# Design review: a nanobody against a Rhizophagus NYN domain protein

## The starting design and how it sat

The target was an NYN domain-containing protein from Rhizophagus, possibly a single domain of it.

Target sequence: MATVNEGLLRIGNWIIMFDLGATALRRSYGSHSRAYQDISQIMAYYGFVRIQYSVYRHPTGCPLMIACAAIINIRGLHWTAGNFQGNPHVREIRIAIQRSQAMVMTPFVRGGPLPFIPLW

Starting nanobody: EVQLVESGGGLVQAGGSLRLSCAASGSISSILLAGWYRQAPGKQRVVVASINSGGTTGYSNSVKGRFTISRDNAKNTVYLQMNSLKPEDTAVYYCWLLDSDYRLYWGQGTQVTVSS

Predicted complex (target, then binder):
């Protein structure tokens, strides 16, 4: 995040959705359960609660930058950017609000640049 | 390691004012975003106010026009001026800071009690 954007201050009940490559993680590390535990710990620290297996929501609302910060910390986990034989450990991760299109964070967690912030 | 030190809470009559302060101790990277949340008894934490590195602010609807967030970059300190206080503002107020490395820090909280 090179520039502060007013969109990052927008308060919302942000949803973070992800899809992990469970087979790739098992091949790389012998298990995929620690990856879900790592994400769970980060999400709780940033105030998100799990509403489905791979879906977290901020129940009372926060600035978008806090949701981004949660994903930045997920990116910092040792396993997130990797793959097994071309099959990524993180297949997808997105930020959304209830009525808006999602902000795709997938390339970012694989080591790419932060995506453009949508006008929500 | 960074620790947040909150001050300025207490007991105040409805209509009164309080000023909360949150000072970051230790060596801190520049602050990208700072703010306050509050937690009333039996309720979840809710965001009250935030301020970014450029000075742009955001407020929850329940406090707009009554509360003002500000920051002093030289002192690494964030303030919450609370005016026209209501009994509904009674809560533990926690500051939080997001640094330029995207690390989030939480304060230990300061009690604000507004009597009718």
């Amino acid at each position: 995040m090179a520039t502060v954007n007013e969109g990052l201050l927008r308060i919302g009940n942000w949803i973070i959705m992800f899809d992990l490559g469970a087979t790739a993680l098992r091949r790389s590390y012998g298990s995929h359960s620690r990856a879900y535990q790592d994400i769970s710990q980060i999400m709780a620290y940033y105030g998100f609660v799990r509403i489905q297996y791979s879906v977290y929501r901020h129940p009372t609302g926060c600035p978008l930058m806090i949701a981004c910060a949660a994903i930045i910390n997920i990116r910092g986990l040792h396993w997130t950017a990797g793959n097994f034989q071309g099959n990524p450990h993180v297949r997808e991760i997105r930020i959304a609000i209830q009525r808006s299109q999602a902000m795709v964070m997938t390339p970012f967690v694989r080591g790419g640049p932060l995506p453009f912030i949508p006008l929500w | 390691e960074v620790q947040l030190v909150e001050s300025g809470g207490g007991l105040v009559q409805a209509g009164g004012s309080l000023r909360l302060s949150c000072a970051a101790s230790g060596s801190i990277s520049s602050i990208l975003l700072a703010g306050w949340y509050r937690q009333a008894p039996g309720k979840q934490r809710v965001v009250v106010a935030s301020i970014n590195s450029g000075g742009t602010t955001g407020y929850s609807n329940s406090v707009k026009g009554r509360f003002t967030i500000s920051r002093d970059n030289a002192k690494n300190t964030v303030y919450l001026q609370m005016n026209s206080l209501k009994p509904e503002d009674t809560a533990v107020y926690y500051c939080w800071l997001l640094d330029s490395d995207y690390r989030l820090y939480w304060g230990q909280g300061t009690q604000v009690t507004v009597s009718s």

All structures and binding outcomes described here were predicted computationally, not measured. Residues are numbered sequentially along each chain, not by an antibody scheme.

The nanobody's CDR3 lay against a helical surface. Its Trp96 rested on target Pro63 and Ile66, and its Leu98 on target Met65 and Ala69. Binder Tyr102 leaned on target Ile72 and made backbone hydrogen bonds to target Tyr46 and Asn73. Binder Leu104 sat against target Tyr45 and Tyr46, with framework Trp106 also meeting Tyr45.

From CDR1, Leu33 covered target Pro63, Met65 and Ile66, while Asn52 and Thr56 of CDR2 met target Leu9. Framework Gln44, Arg45 and Val46 ran past Thr60 in a target loop, and framework Val47 touched target Ile11. This design was the first reference, meaning the best design so far, on which each new one was built and against which it was judged.

## CDR3 and the neighboring loops

In simulations of the complex, the L104A design bound far less favorably than the reference. Binder Leu104 had nestled against target Tyr45 and Tyr46, with a backbone hydrogen bond to Tyr45, and the alanine variant could not be placed reliably. Alanine keeps the backbone groups but offers only a methyl to the aromatic rings, so lost hydrophobic packing was the likely cause.

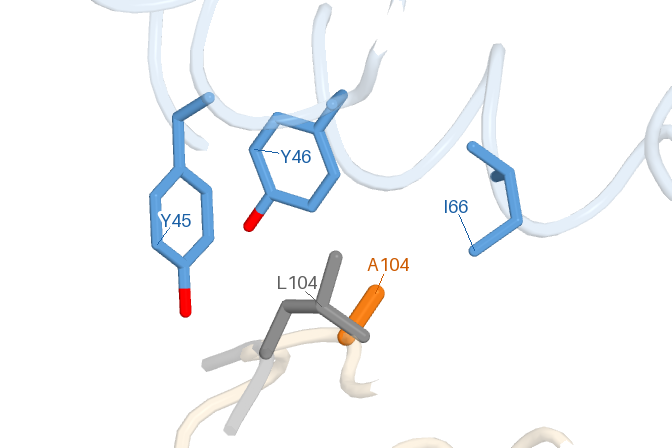
L104A, with the old side chain in gray, the new one in orange, and target Tyr45, Tyr46 and Ile66 in blue. Dashes in these pictures mark polar contacts in a single prediction; the description keeps to bonds found in a majority of the models.

When it came to W96T, predicted binding got much worse. The broad ring of binder Trp96 had covered target Pro63 and Ile66, and no dependable binding mode emerged without it. A small, partly polar threonine probably could not span the same nonpolar surface.

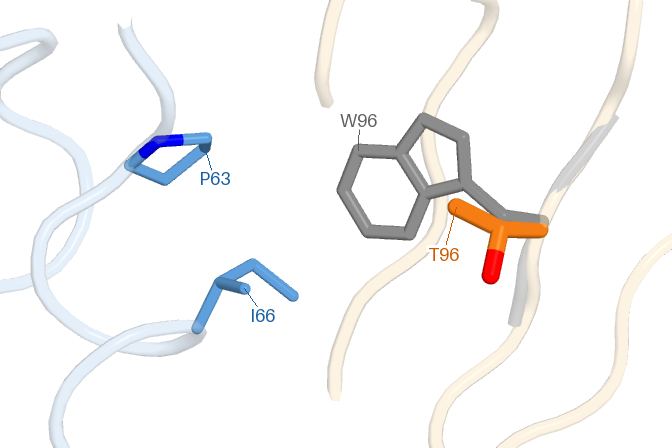
W96T laid onto the earlier design's pose, with target Pro63 and Ile66.

Incorporating L32V and Y102W sharply reduced predicted affinity and left the docking uncertain. Leu32 in CDR1 had only grazed target Met65, whereas binder Tyr102 had engaged target Tyr46, Ile72 and Asn73. The larger tryptophan may have fitted poorly there, but its effect could not be separated from the valine's.

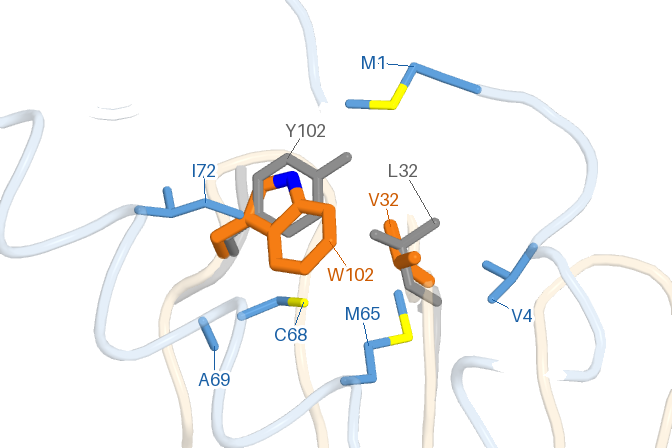
Y102W and L32V, with target residues including Met65, Ala69 and Ile72.

The design carrying S53Y and Y102L was modelled to bind less favorably than the reference. Ser53 in CDR2 had made no lasting contact, so the edit at binder position 102 was the one that altered an established interaction, replacing the ring beside target Ile72. With two edits and no trustworthy geometry, the cause stayed open.

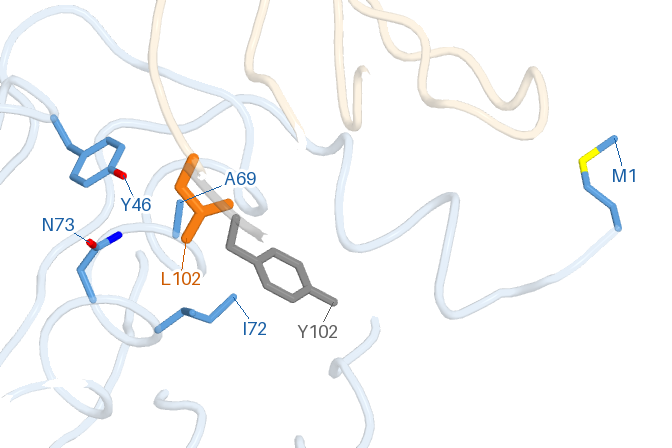
Y102L, with target Met1, Tyr46, Ala69, Ile72 and Asn73.

With D101N, predicted binding stayed about where it was. Neither aspartate nor asparagine at this CDR3 position held a persistent contact, suggesting that the negative charge mattered little. Binder Trp96 lost its packing on target Pro63 at no evident cost. The edit was not kept.

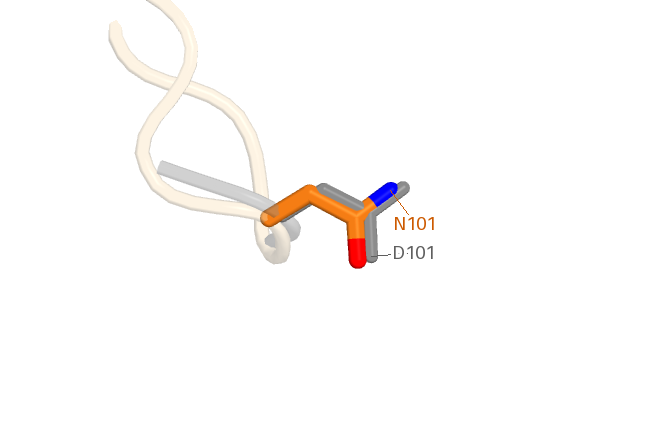
D101N, with no target residue near enough to be drawn.

Introducing T56R with Y102L lowered the expected affinity, and the complex had no well-defined arrangement. Binder Thr56 had lain against target Leu9, an unpromising partner for a charged arginine, and binder Tyr102 again gave up its ring beside target Ile72. Either edit could have contributed.

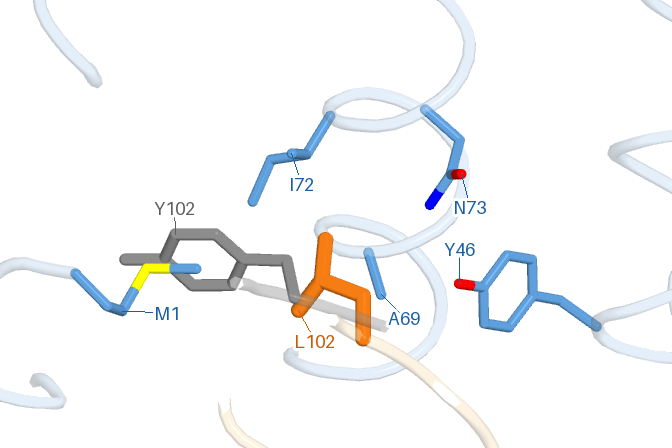
Y102L among target Met1, Tyr46, Ala69, Ile72 and Asn73.

In simulations, Y102H alone bound far less favorably than the reference. Binder Tyr102 had combined backbone hydrogen bonds with packing on target Ile72, while the histidine variant found no convincing placement. Histidine is aromatic but smaller and more polar, so a ring by itself was apparently not enough for this hydrophobic helix face.

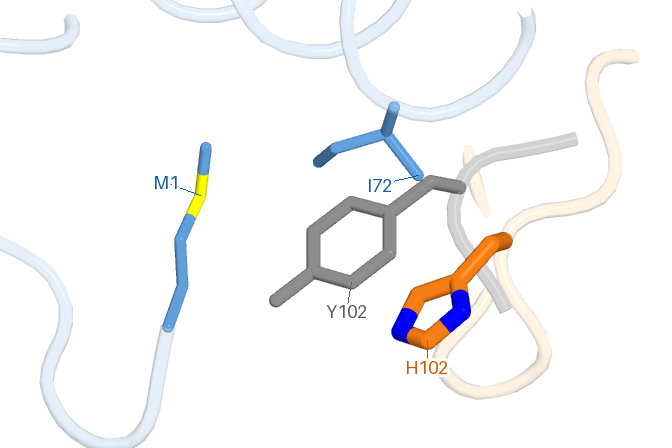
Y102H laid onto the earlier design's pose, with target Met1 and Ile72.

## CDR1, CDR2 and their pairings with CDR3

As for L33Y, computed binding became much worse. Binder Leu33 had fitted against target Pro63, Met65 and Ile66, the patch shared with binder Trp96 and Leu98. Tyrosine may have crowded this cluster or pushed a hydroxyl into nonpolar surroundings, though the variant's position was too uncertain to tell.

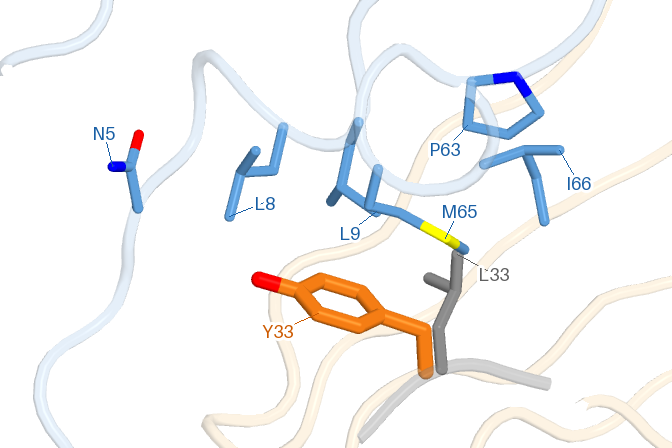
L33Y, with target residues including Leu9, Pro63, Met65 and Ile66.

Incorporating T56L and Y102R greatly reduced predicted affinity, with no reliable complex to inspect. Leucine was a chemically reasonable replacement for binder Thr56 beside target Leu9, but arginine brought a charge to where binder Tyr102 had met target Ile72. That made Y102R the likelier cause, although the pair did not isolate it.

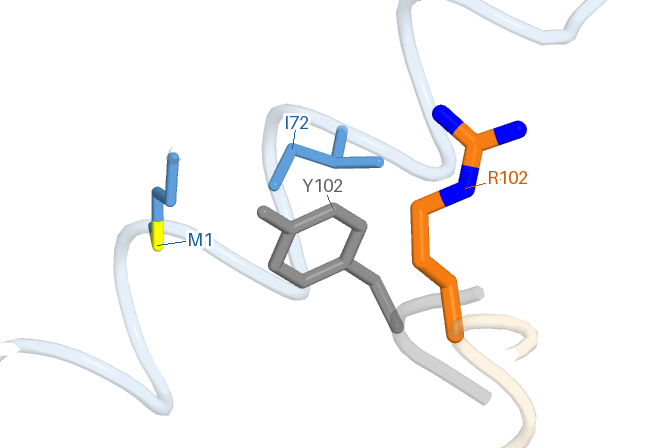
Y102R laid onto the earlier design's pose, with target Met1 and Ile72.

The design combining T56H and Y105R bound far more favorably in simulations and became the reference. Where binder Thr56 had touched target Leu9, His56 lay against target Asn5, about a helical turn away, and its polar ring plausibly suited that amide. In CDR3, Arg105 only brushed target Tyr45, as Tyr105 had, while binder Leu98 gained packing on target Ile66. Neither edit could be credited alone, and both were carried forward.

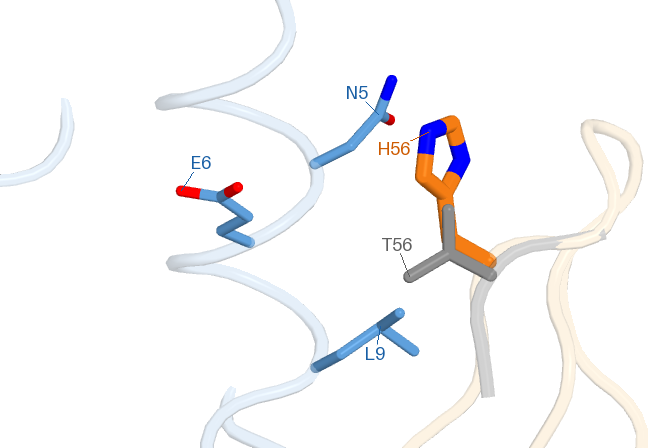
T56H, with target Asn5, Glu6 and Leu9.

When L33Y was paired with Y102D, predicted binding fell far below the new reference, and no clear docking remained. Binder Leu33 had covered target Pro63, Met65 and Ile66, and binder Tyr102 had by now reached target Ala69 as well as Ile72. A carboxylate would suit that nonpolar surface poorly, but L33Y had already been damaging alone, so the aspartate's share was unknown.

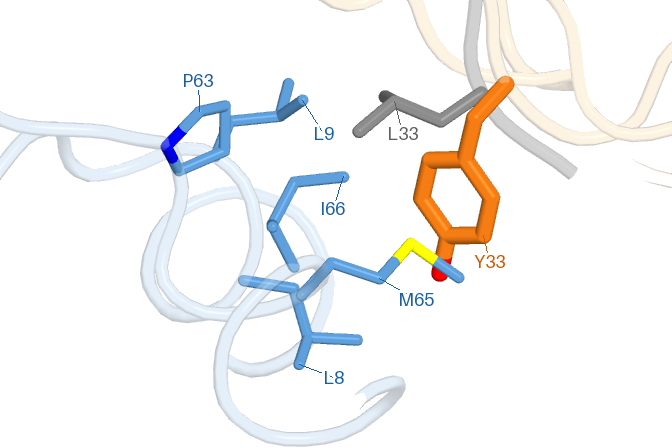
L33Y laid onto the earlier design's pose, with target Leu8, Leu9, Pro63, Met65 and Ile66.

Adding L32P boosted predicted affinity. Binder Leu32 had only skimmed target Met65, whereas Pro32 settled against it, and binder Arg103 gained packing on target Tyr45. Proline's compact nonpolar ring suits methionine, and its restricted backbone may have steadied CDR1. This design, carrying L32P, T56H and Y105R, became the reference.

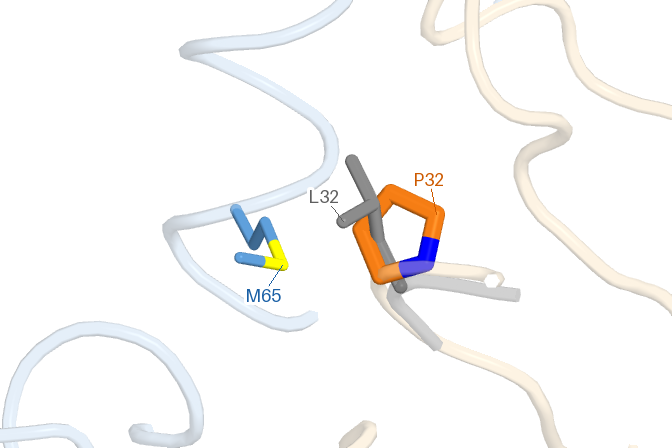
L32P beside target Met65.

## CDR3 along the helix from Met65 to Asn73

In the modelled complex, the D101H design bound about as favorably as the reference and was not adopted. Binder Asp101 now lay at the fringe of target Ile72 and Asn73, and histidine made the same glancing contact. As with the earlier asparagine, the position seemed too peripheral for the edit to matter.

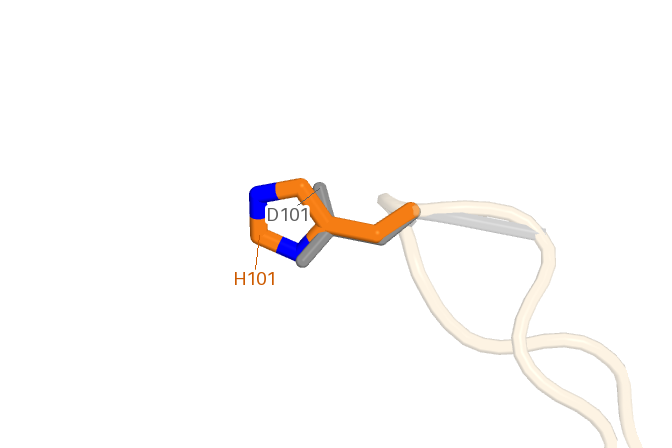
D101H, with no target residue close enough to appear.

In the case of L98F, predicted binding got far worse. Binder Phe98 touched target Met65, Ile66 and Ala69 just as leucine had, but binder Tyr102 lost its packing on Ala69. The bulkier ring may have displaced its neighbor, which would show how a residue can keep all its partners and still fit less well.

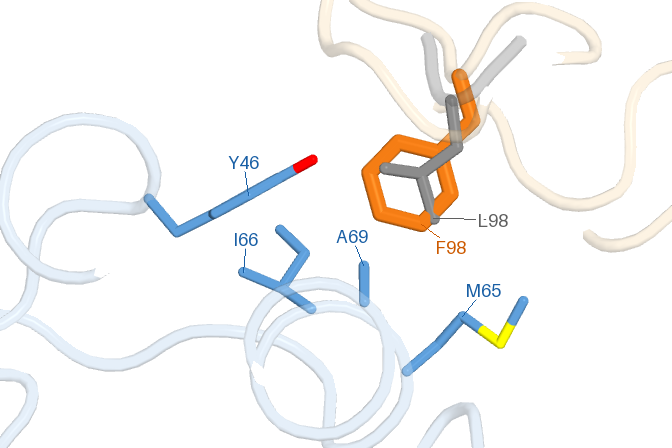
L98F, with target Tyr46, Met65, Ile66 and Ala69.

Incorporating Y102L alone cut predicted affinity steeply. Binder Leu102 kept the backbone hydrogen bonds to target Tyr46 and Asn73 and the packing on Ile72, but no longer reached target Met65 and Ala69, as tyrosine did in this reference. Renewed packing of binder Leu104 on target Tyr45 did not compensate. Taken with the histidine result, this suggested that tyrosine's particular reach and shape mattered beyond the backbone bonds.

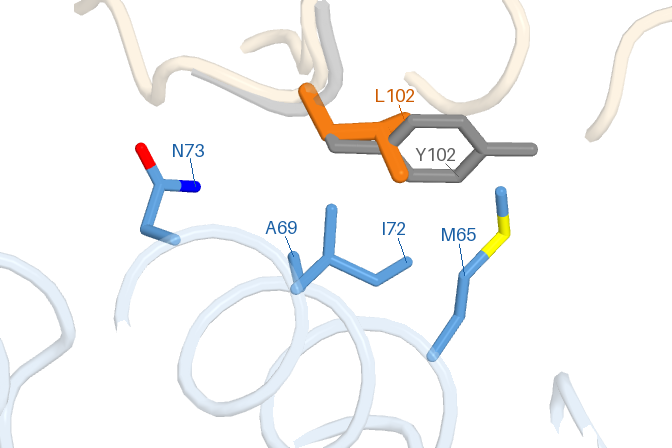
Y102L, with target Met65, Ala69, Ile72 and Asn73.

## The flanks of CDR2 and the target's tyrosine pair

Simulations had the S50G design binding far less favorably than the reference. Binder Ser50 had lightly touched target Leu9 and Pro63. Glycine kept only the faint contact with Leu9, while binder Leu104 picked up packing on target Tyr45. These small shifts did not explain so large a loss, though glycine may have loosened the base of CDR2.

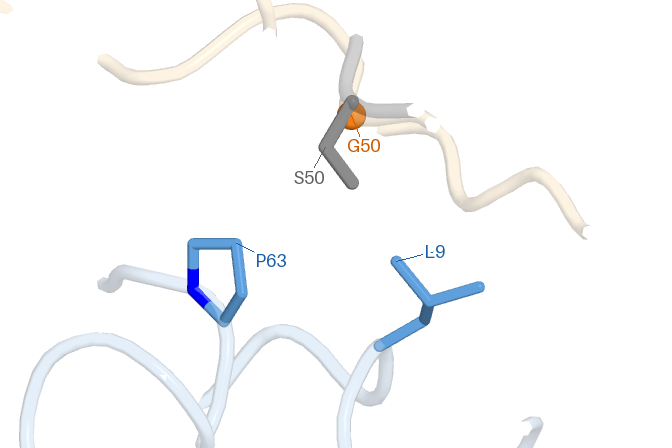
S50G, with target Leu9 and Pro63.

With Y59D and L104Y together, computed binding worsened greatly. Binder position 59 stayed in marginal contact with target Ile11. Binder Tyr104 kept leucine's backbone hydrogen bond to target Tyr45 and its packing on Tyr46, and added packing on target Tyr45 and Ile66. The contacts therefore did not account for the result. The larger ring may have strained the fit, or the aspartate may have unsettled the nanobody itself.

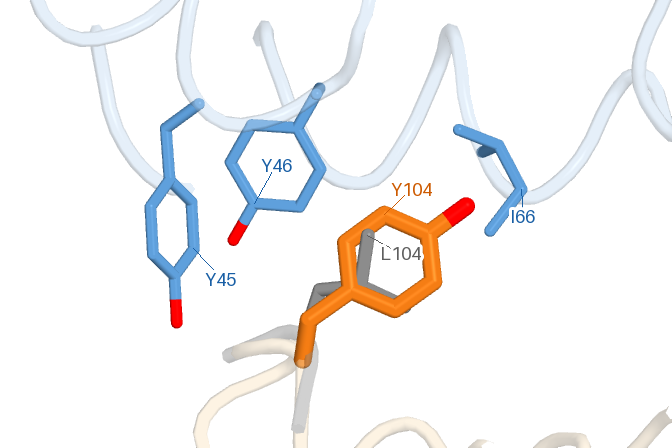
L104Y, with target Tyr45, Tyr46 and Ile66.

## The interface as a whole

The best design carried L32P, T56H and Y105R. It was predicted to bind far better than the starting nanobody, and its interface was modelled with confidence.

Final sequence: EVQLVESGGGLVQAGGSLRLSCAASGSISSIPLAGWYRQAPGKQRVVVASINSGGHTGYSNSVKGRFTISRDNAKNTVYLQMNSLKPEDTAVYYCWLLDSDYRLRWGQGTQVTVSS

In this complex, binder Asn52 formed a hydrogen bond to target Asn5, alongside binder His56, and binder Arg103 formed one to target Tyr45. Framework residues 44 to 46 still met target Thr60, while framework Val47 now lay on target Cys62 and Pro63.

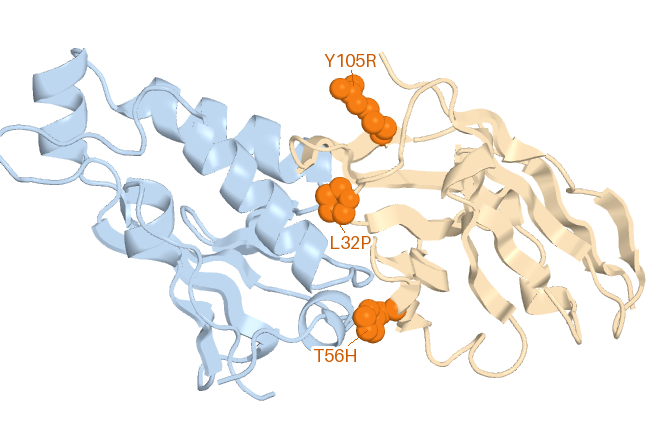
The final complex, with the target in pale blue, the binder in pale orange and the side chains changed by L32P, T56H and Y105R as orange spheres.

The predictions favored a closely fitted hydrophobic surface over target Pro63, Met65, Ile66, Ala69 and Ile72. On the binder, that meant leucines at 33 and 98, a broad tryptophan at 96, and a tyrosine at 102 reaching along the helix while keeping its backbone hydrogen bonds. Leucine at binder position 104 remained the best-supported partner for target Tyr45 and Tyr46.

The predicted gains came at the edges of this core, from binder Pro32 against target Met65 and from binder His56, beside target Asn5, in combination with binder Arg105. Binder position 101 accepted asparagine or histidine without benefit. The predictions argued against larger aromatic rings at binder positions 33 and 98, small side chains at 96 and 104, and glycine at 50, and they disfavored every design that replaced Tyr102.